Side-chain substitutions in a minibinder against a pentapeptide repeat protein

How can a small protein grip a surface where oily side chains lie among long, charged ones? Nonpolar groups favor burial, while charges and exposed backbone need polar partners to replace the water they lose. This site, on a pentapeptide repeat-containing protein from Bacteroidota, poses both demands along a short strand and its neighboring loops.

The target sequence is: MTSIYDTGFRNAAFKNCKILGVDFTRCNKYMFSFSFDNCIMDYCTFYGTKLKKTKFLQCSLKEVDFSETDLTSALFTKSDLTGAVFSKTLLEKADFKSATNISIDPEFNTLKKAKFSAFQLEGLLLKYQLDIQYDN

The starting binder, a 93-residue minibinder, is: GKYYALVLPESEDENTIRRALGTKKKAHYFEYKNGKVKEKIYTPEEALKKFKPIGFLRMSEKNFEKVLKNARKGKLPPYTNAELITKEEFLKE

Computed backbone of the complex, before any changes:
Amino acid sequence: MTSIYDTGFRNAAFKNCKILGVDFTRCNKYMFSFSFDNCIMDYCTFYGTKLKKTKFLQCSLKEVDFSETDLTSALFTKSDLTGAVFSKTLLEKADFKSATNISIDPEFNTLKKAKFSAFQLEGLLLKYQLDIQYDN
Amino acid sequence: GKYYALVLPESEDENTIRRALGTKKKAHYFEYKNGKVKEKIYTPEEALKKFKPIGFLRMSEKNFEKVLKNARKGKLPPYTNAELITKEEFLKE
């Protein structure tokens, strides 16, 4: 697994990049303004980082660790979050409206004003194993 | 040939942005400050020692030439159509 040591990513933008299993945990010393567009970022960790307003546009984010990450006002537009971990994550105003495969426990994350489509709300309740039926 | 963007640690000067682009024979280093760009040339060995890159974005020649051209114009394009590899992988190539 590749680790990013002593951050060099402030104000960095990535488009159509393969960024697999990268460890960003030491990139927290400065203001960050990352932008990811159409990147494959599976298995990365952002544990404990500050990623306010970070854009993940059309990204694969499978099994990414966002635990204890500040993702206030972050965008996950058209991004696949299968298996992504959110624990003690700041998600105020974060936008999930077009993200897929979310699984976020509201009891362990801060979701004030976070944005979802109605069909995504099941992803907030997965631990309860509900039998959900919808009207025709 | 092989073509790379060297992902650099942040400059301690908050008003300076650094970029590096290279092959296994030559590294182009750019500093952006006060709306101006300065370019310096290093050998790869010099660049590794001086800048201690944290990763290497391998890309096609076509993409590299576009990024290099934009860098010389003082533009900071996104890293595009590239794969992030480790220093170990870079050294084996």

All structures and binding changes here come from computation, with nothing measured in the lab. In the starting model, binder residues Tyr79, Asn81, Ala82 and Leu84 pair their backbone with target Ala13, Lys15 and Lys18, while binder Glu10 forms a salt bridge with target Arg10. Each mutant is built on the best design so far and compared with it.

1. If Y79S is made, the binder is predicted to bind the target worse. Binder Tyr79 sits in a strand, hydrogen-bonding through its backbone to target Ala13 and Lys15 and packing against Phe14. The serine mutant has no reliable pose. Serine could make the same backbone bonds, so the missing ring probably matters.

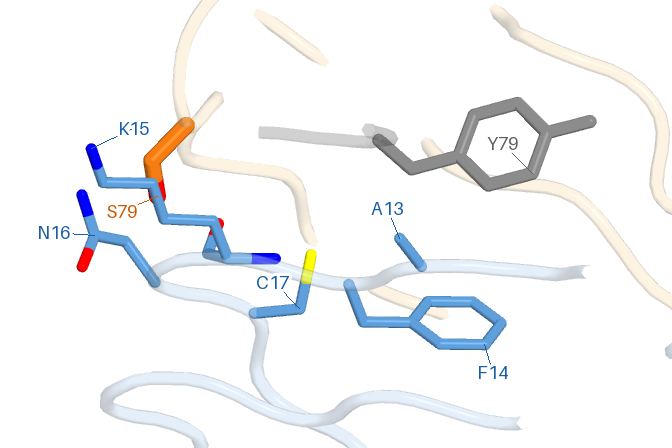
Y79S, overlaid on the earlier pose near target Ala13, Phe14 and Lys15, with the old side chain gray, the new one orange and target residues blue. In every panel, a dashed line is a polar contact in that particular model; the discussion ignores those that don't recur across predictions.

2. Following I17P, E45K and N70A, the complex shows essentially unchanged predicted binding. The binder's strand position 17 gains a contact with target Arg10, while helix positions 45 and 70 stay off the interface. The pose shifts and binder Glu10 leaves target Tyr30, perhaps offsetting the gain. The starting design stays.

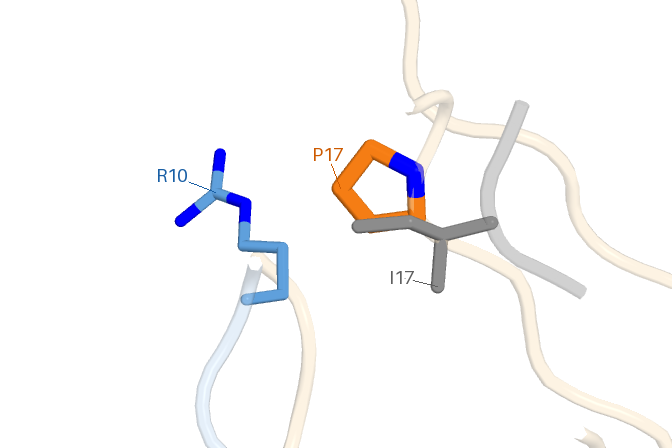
I17P beside target Arg10.

3. The combination L8F, E10R and I54L is probably a looser binder, by prediction. Beforehand, binder Leu8 has no steady contact, Glu10 pairs with target Arg10, and Ile54 rests on target Phe9. Afterward, no pose can be trusted. An arginine facing another arginine suggests repulsion, but the three substitutions cannot be separated.

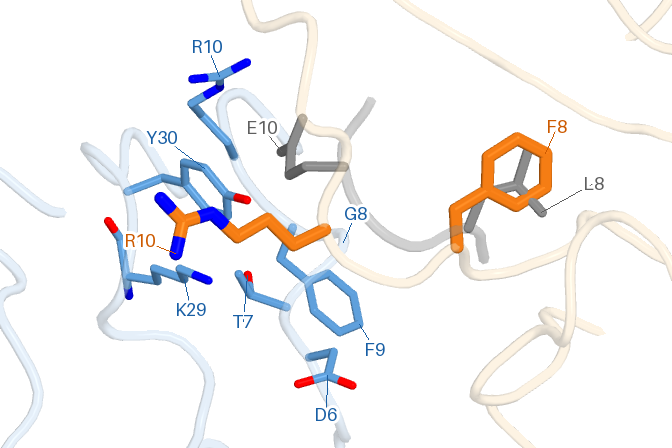
E10R and L8F, overlaid on the earlier pose near target Phe9, Arg10 and Tyr30.

4. L8I is a predicted gain for binding. This binder loop position goes from no steady contact to merely grazing target Phe32, but the pose shifts. Binder Pro9 now lies against target Tyr30 and Phe32, and binder Glu10 trades its Tyr30 contact for a backbone hydrogen bond to target Met31. Isoleucine branches close to the backbone and may reshape the loop to its neighbors' benefit. L8I is carried forward.

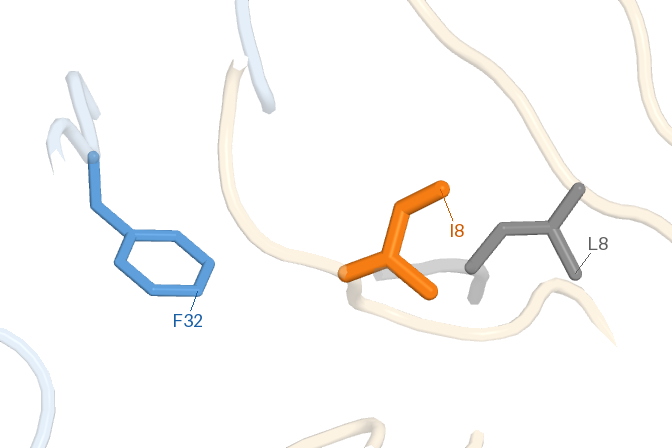
L8I beside target Phe32.

5. It seems from the model that the P9F, R19F and Y32F mutant binds far less strongly. In the best design so far, binder Pro9 contacts target Tyr30 and Phe32, binder Arg19 hydrogen-bonds to the backbone of target Phe9, and binder Tyr32 touches target Ile4. The mutant finds no dependable pose. Phenylalanine supplies neither proline's rigidity nor arginine's hydrogen bond donors, though no single substitution can be blamed.

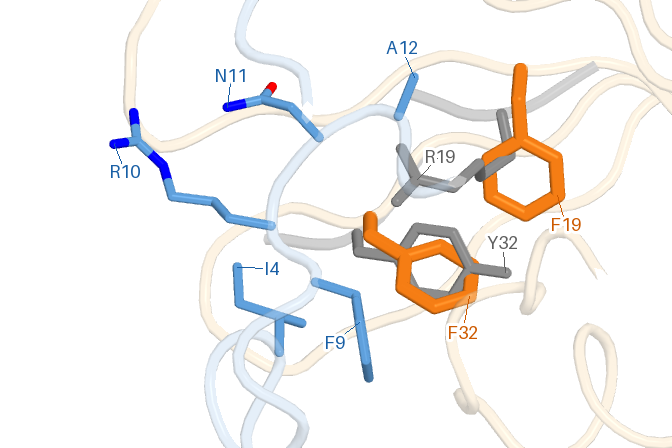
R19F and Y32F, overlaid on the earlier pose near target Ile4, Phe9 and Arg10.

6. The thing to know about I17L is that it weakens the predicted interaction. Leucine keeps isoleucine's contacts with target Tyr5 and Arg10. Farther off, binder Pro9 loses target Tyr30, and binder Glu10 loses its packing and backbone bond with target Met31. The cost appears indirect, and the local contacts do not explain it.

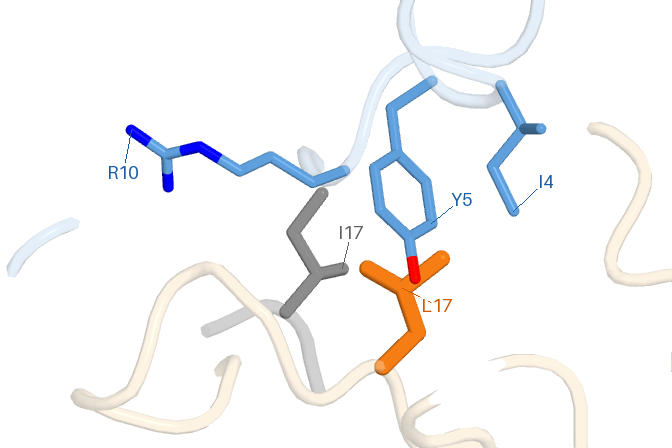
I17L among target Ile4, Tyr5 and Arg10.

7. With L84M, the binder is expected to bind better. This strand position keeps its backbone bond to target Lys18 and its packing on Ile19 and Val22, and now also reaches Phe14. Methionine's longer, flexible chain plausibly covers this nonpolar patch more fully. Elsewhere, binder Arg19 gains a hydrogen bond to the backbone of target Arg10, and binder Ile17 leaves target Tyr5. L84M is kept.

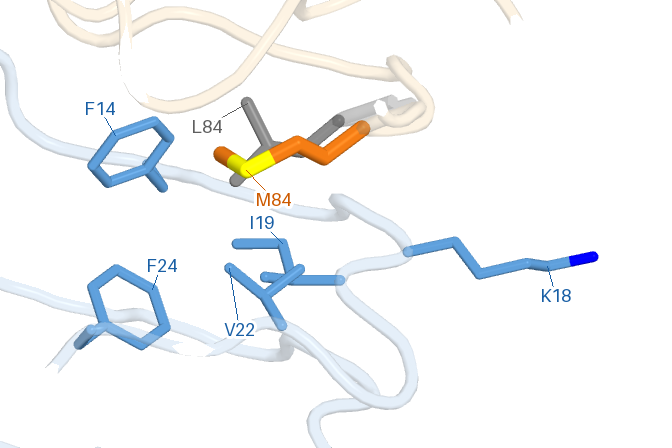
L84M with target Phe14, Lys18, Ile19 and Val22.

8. Following T16V, P78I and T80E, the modelled complex shows improved binding. Binder loop position 16 retains its backbone bond to target Arg10. In the binder's pairing strand, Ile78 adds target Lys15 to proline's Ala13 contact, and Glu80 packs on Lys15 as threonine did, now with a complementary charge. The pose shifts: binder Glu10 gains packing on target Cys27, Lys29 and Tyr30 but loses it on Arg10, while binder Val7 leaves target Phe14 and binder Pro9 leaves Tyr30. All three substitutions go forward and share the credit.

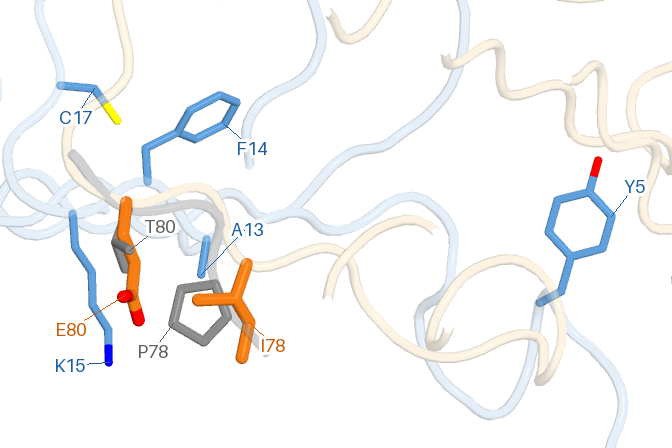
P78I and T80E near target Ala13, Phe14 and Lys15.

9. Y32F, this time alone, is probably indistinguishable from the best design so far in predicted binding. The ring, on a binder strand, swaps target Ile4 for Phe9. One nonpolar contact replaces another, and the hydroxyl looks dispensable. Binder Tyr32 stays.

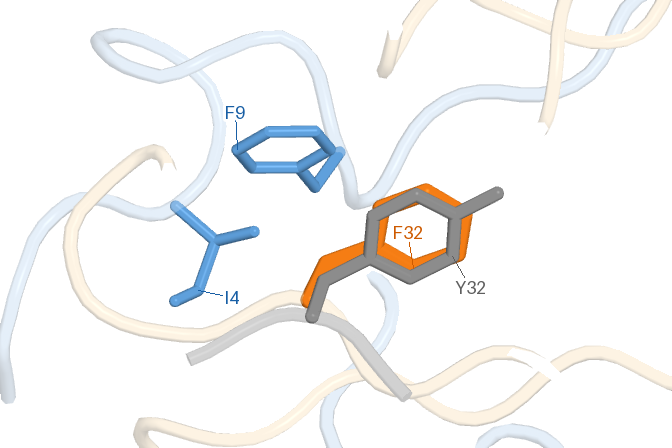
Y32F with target Ile4 and Phe9.

10. L76Q is binding-neutral in the model. Both side chains at this binder loop position rest against target Asn11 and Ala12, suggesting that the contact does not need a strongly hydrophobic residue. Leucine is retained.

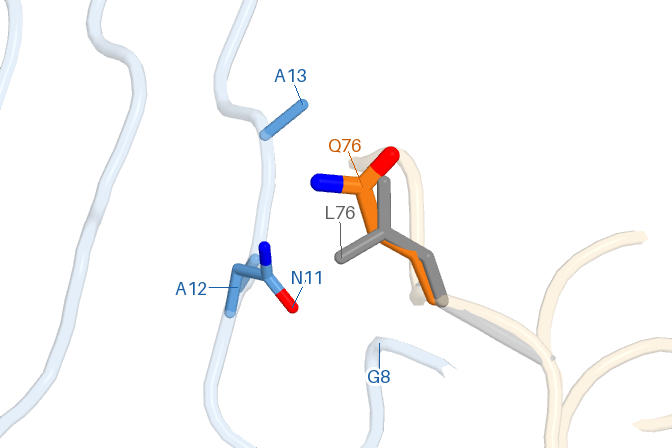
L76Q near target Asn11 and Ala12.

11. It seems that the I17P mutant, now without other new substitutions, binds about as strongly in the prediction. Binder Ile17 packs on target Ile4, Phe9 and Arg10, whereas proline meets only Asp6. The pose shifts, and binder Glu10 loses packing on target Lys29 and Phe32. The contacts do not reveal why these losses cost so little. The substitution is set aside.

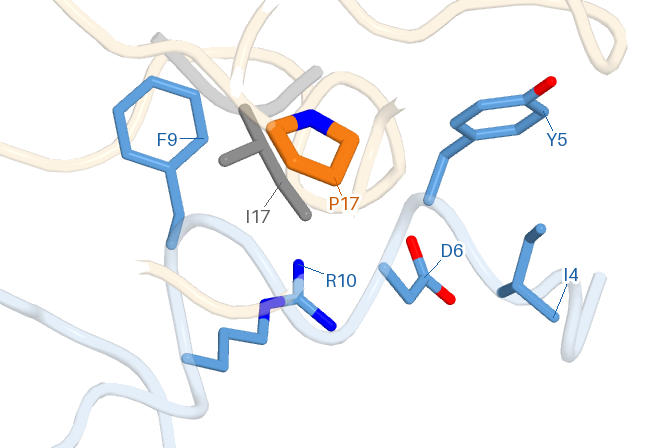
I17P near target Ile4, Asp6, Phe9 and Arg10.

12. P77E weakens the computed interaction. This binder loop position keeps its backbone bond to target Ala13 but stops packing on Ala12. Binder Glu10 also loses its salt bridge to target Arg10, and binder Ile17 leaves target Ile4. Proline's compact ring may both suit the small alanine and steady the approach to the pairing strand.

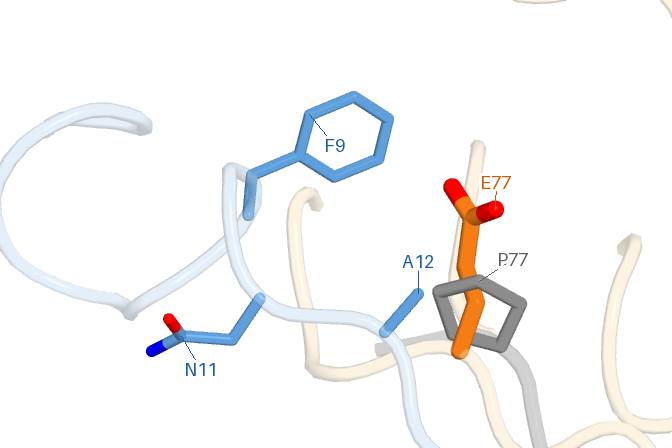
P77E near target Asn11 and Ala12.

13. If P9A is made, predicted binding gets worse. Binder Pro9 only brushes target Arg26 and Cys27, and alanine has no steady contact. Yet the pose shifts, breaking the salt bridges from binder Glu10 to target Arg10 and from binder Glu12 to target Lys29, along with binder Ile17's contact with target Ile4. Proline probably serves by holding the acidic loop in shape.

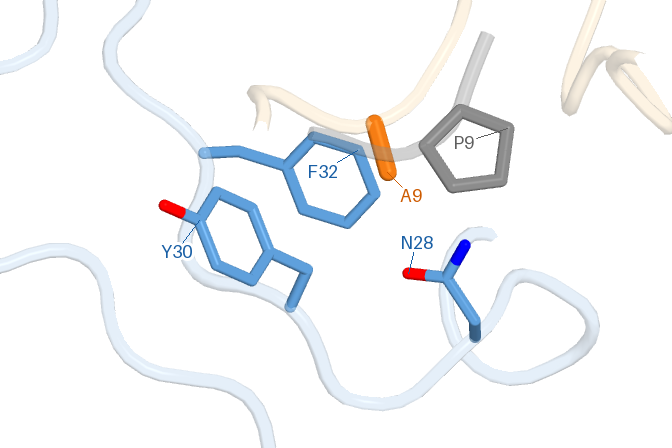
P9A, with the old binder overlaid on the new pose, near target Asn28, Tyr30 and Phe32.

14. Following L57H, the complex shows greatly impaired predicted binding. Histidine on this binder strand still touches target Phe14, as leucine does, while binder Glu10 loses packing on target Cys27 and Lys29. A likely explanation is that burying a polar ring against phenylalanine leaves its nitrogens without hydrogen bond partners.

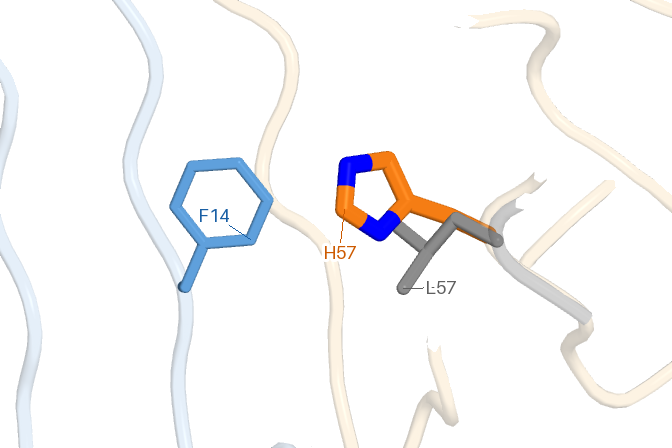
L57H against target Phe14.

15. E80A probably makes a looser complex, according to the model. Binder Glu80 lies against target Lys15, whereas alanine makes only glancing contact with Lys15 and Cys17. Length, negative charge or both appear useful here, although this comparison does not show whether glutamate beats the original threonine.

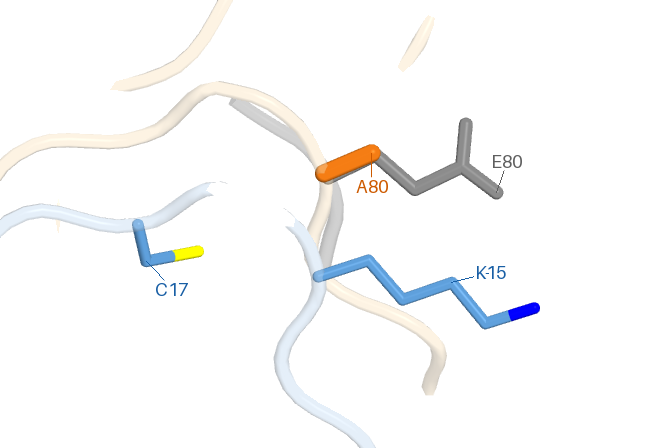
E80A near target Lys15 and Cys17.

16. Together, E10R, E14I and K36Y are a predicted loss for binding. Binder Glu10 has a salt bridge to target Arg10, hydrogen bonds to the backbone of Lys29 and Tyr30, and extensive packing on that loop. Arginine scarcely reaches Cys27 and Lys29. Binder position 14 keeps target Tyr30 but loses its backbone bond to Arg10, and position 36 remains off the interface. As the pose shifts, binder Glu12 releases target Lys29 and Tyr30, and binder Ile17 leaves target Ile4. Charge reversal is a plausible cause, but it is never tested alone.

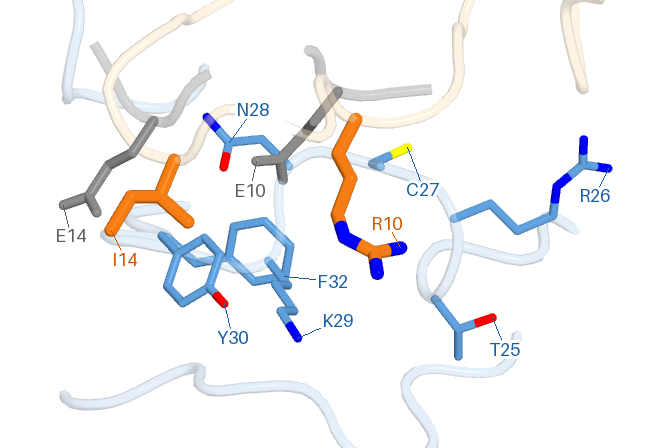
E10R and E14I near target Cys27, Lys29, Tyr30 and Phe32.

17. The I17Y mutant seems to bind about as strongly as the best design so far, as modelled. Tyrosine keeps target Phe9 and Arg10 but gives up Ile4. Binder Tyr79 gains target Ala12, while binder Glu10 loses target Phe32, so the changes may balance. Isoleucine stays.

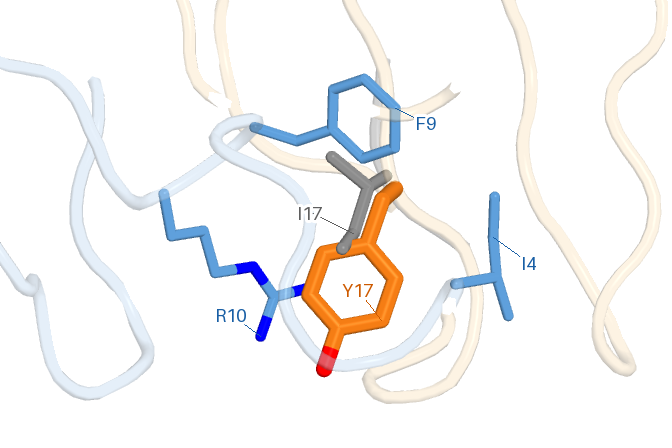
I17Y with target Ile4, Phe9 and Arg10.

The best design overall is mutant 8, carrying L8I, T16V, P78I, T80E and L84M. It is predicted to bind far better than the starting design, with a confidently modelled interface.

Its sequence is: GKYYALVIPESEDENVIRRALGTKKKAHYFEYKNGKVKEKIYTPEEALKKFKPIGFLRMSEKNFEKVLKNARKGKLPIYENAEMITKEEFLKE

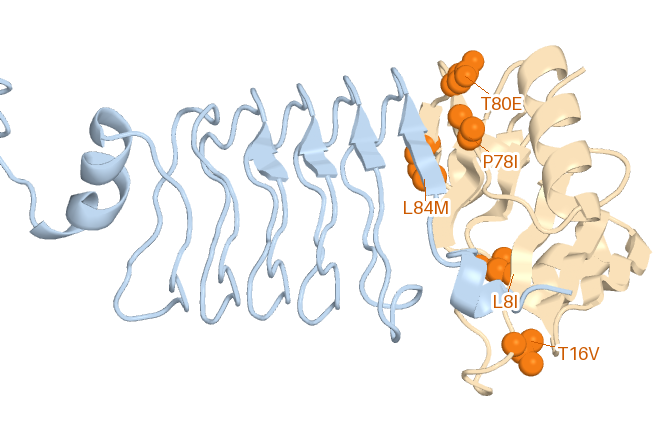
The final complex, with the target pale blue, the binder pale orange and side chains that differ from the start as orange spheres.

What does this target want from a binder? The predictions favor backbone pairing between binder residues 77 to 84 and target Ala13, Lys15 and Lys18, supported by nonpolar packing. That means an aromatic ring at binder position 79 and leucine at 57 against target Phe14, and methionine at 84 against target Ile19 and Val22. Proline suits binder position 77, and glutamate is preferred to alanine at 80, beside target Lys15.

They also favor an acidic binder loop, with Glu10 and Glu12 facing target Arg10 and Lys29, and Ile8 and Pro9 apparently setting its shape. Binder positions 32 and 76 tolerate the substitutions tried, and position 17 accepts proline or tyrosine, though leucine fares worse in an earlier design. The models argue against shrinking binder Tyr79 or Glu80, placing a polar ring at 57, replacing Pro9 or Pro77 and, less certainly, putting a positive charge at binder position 10.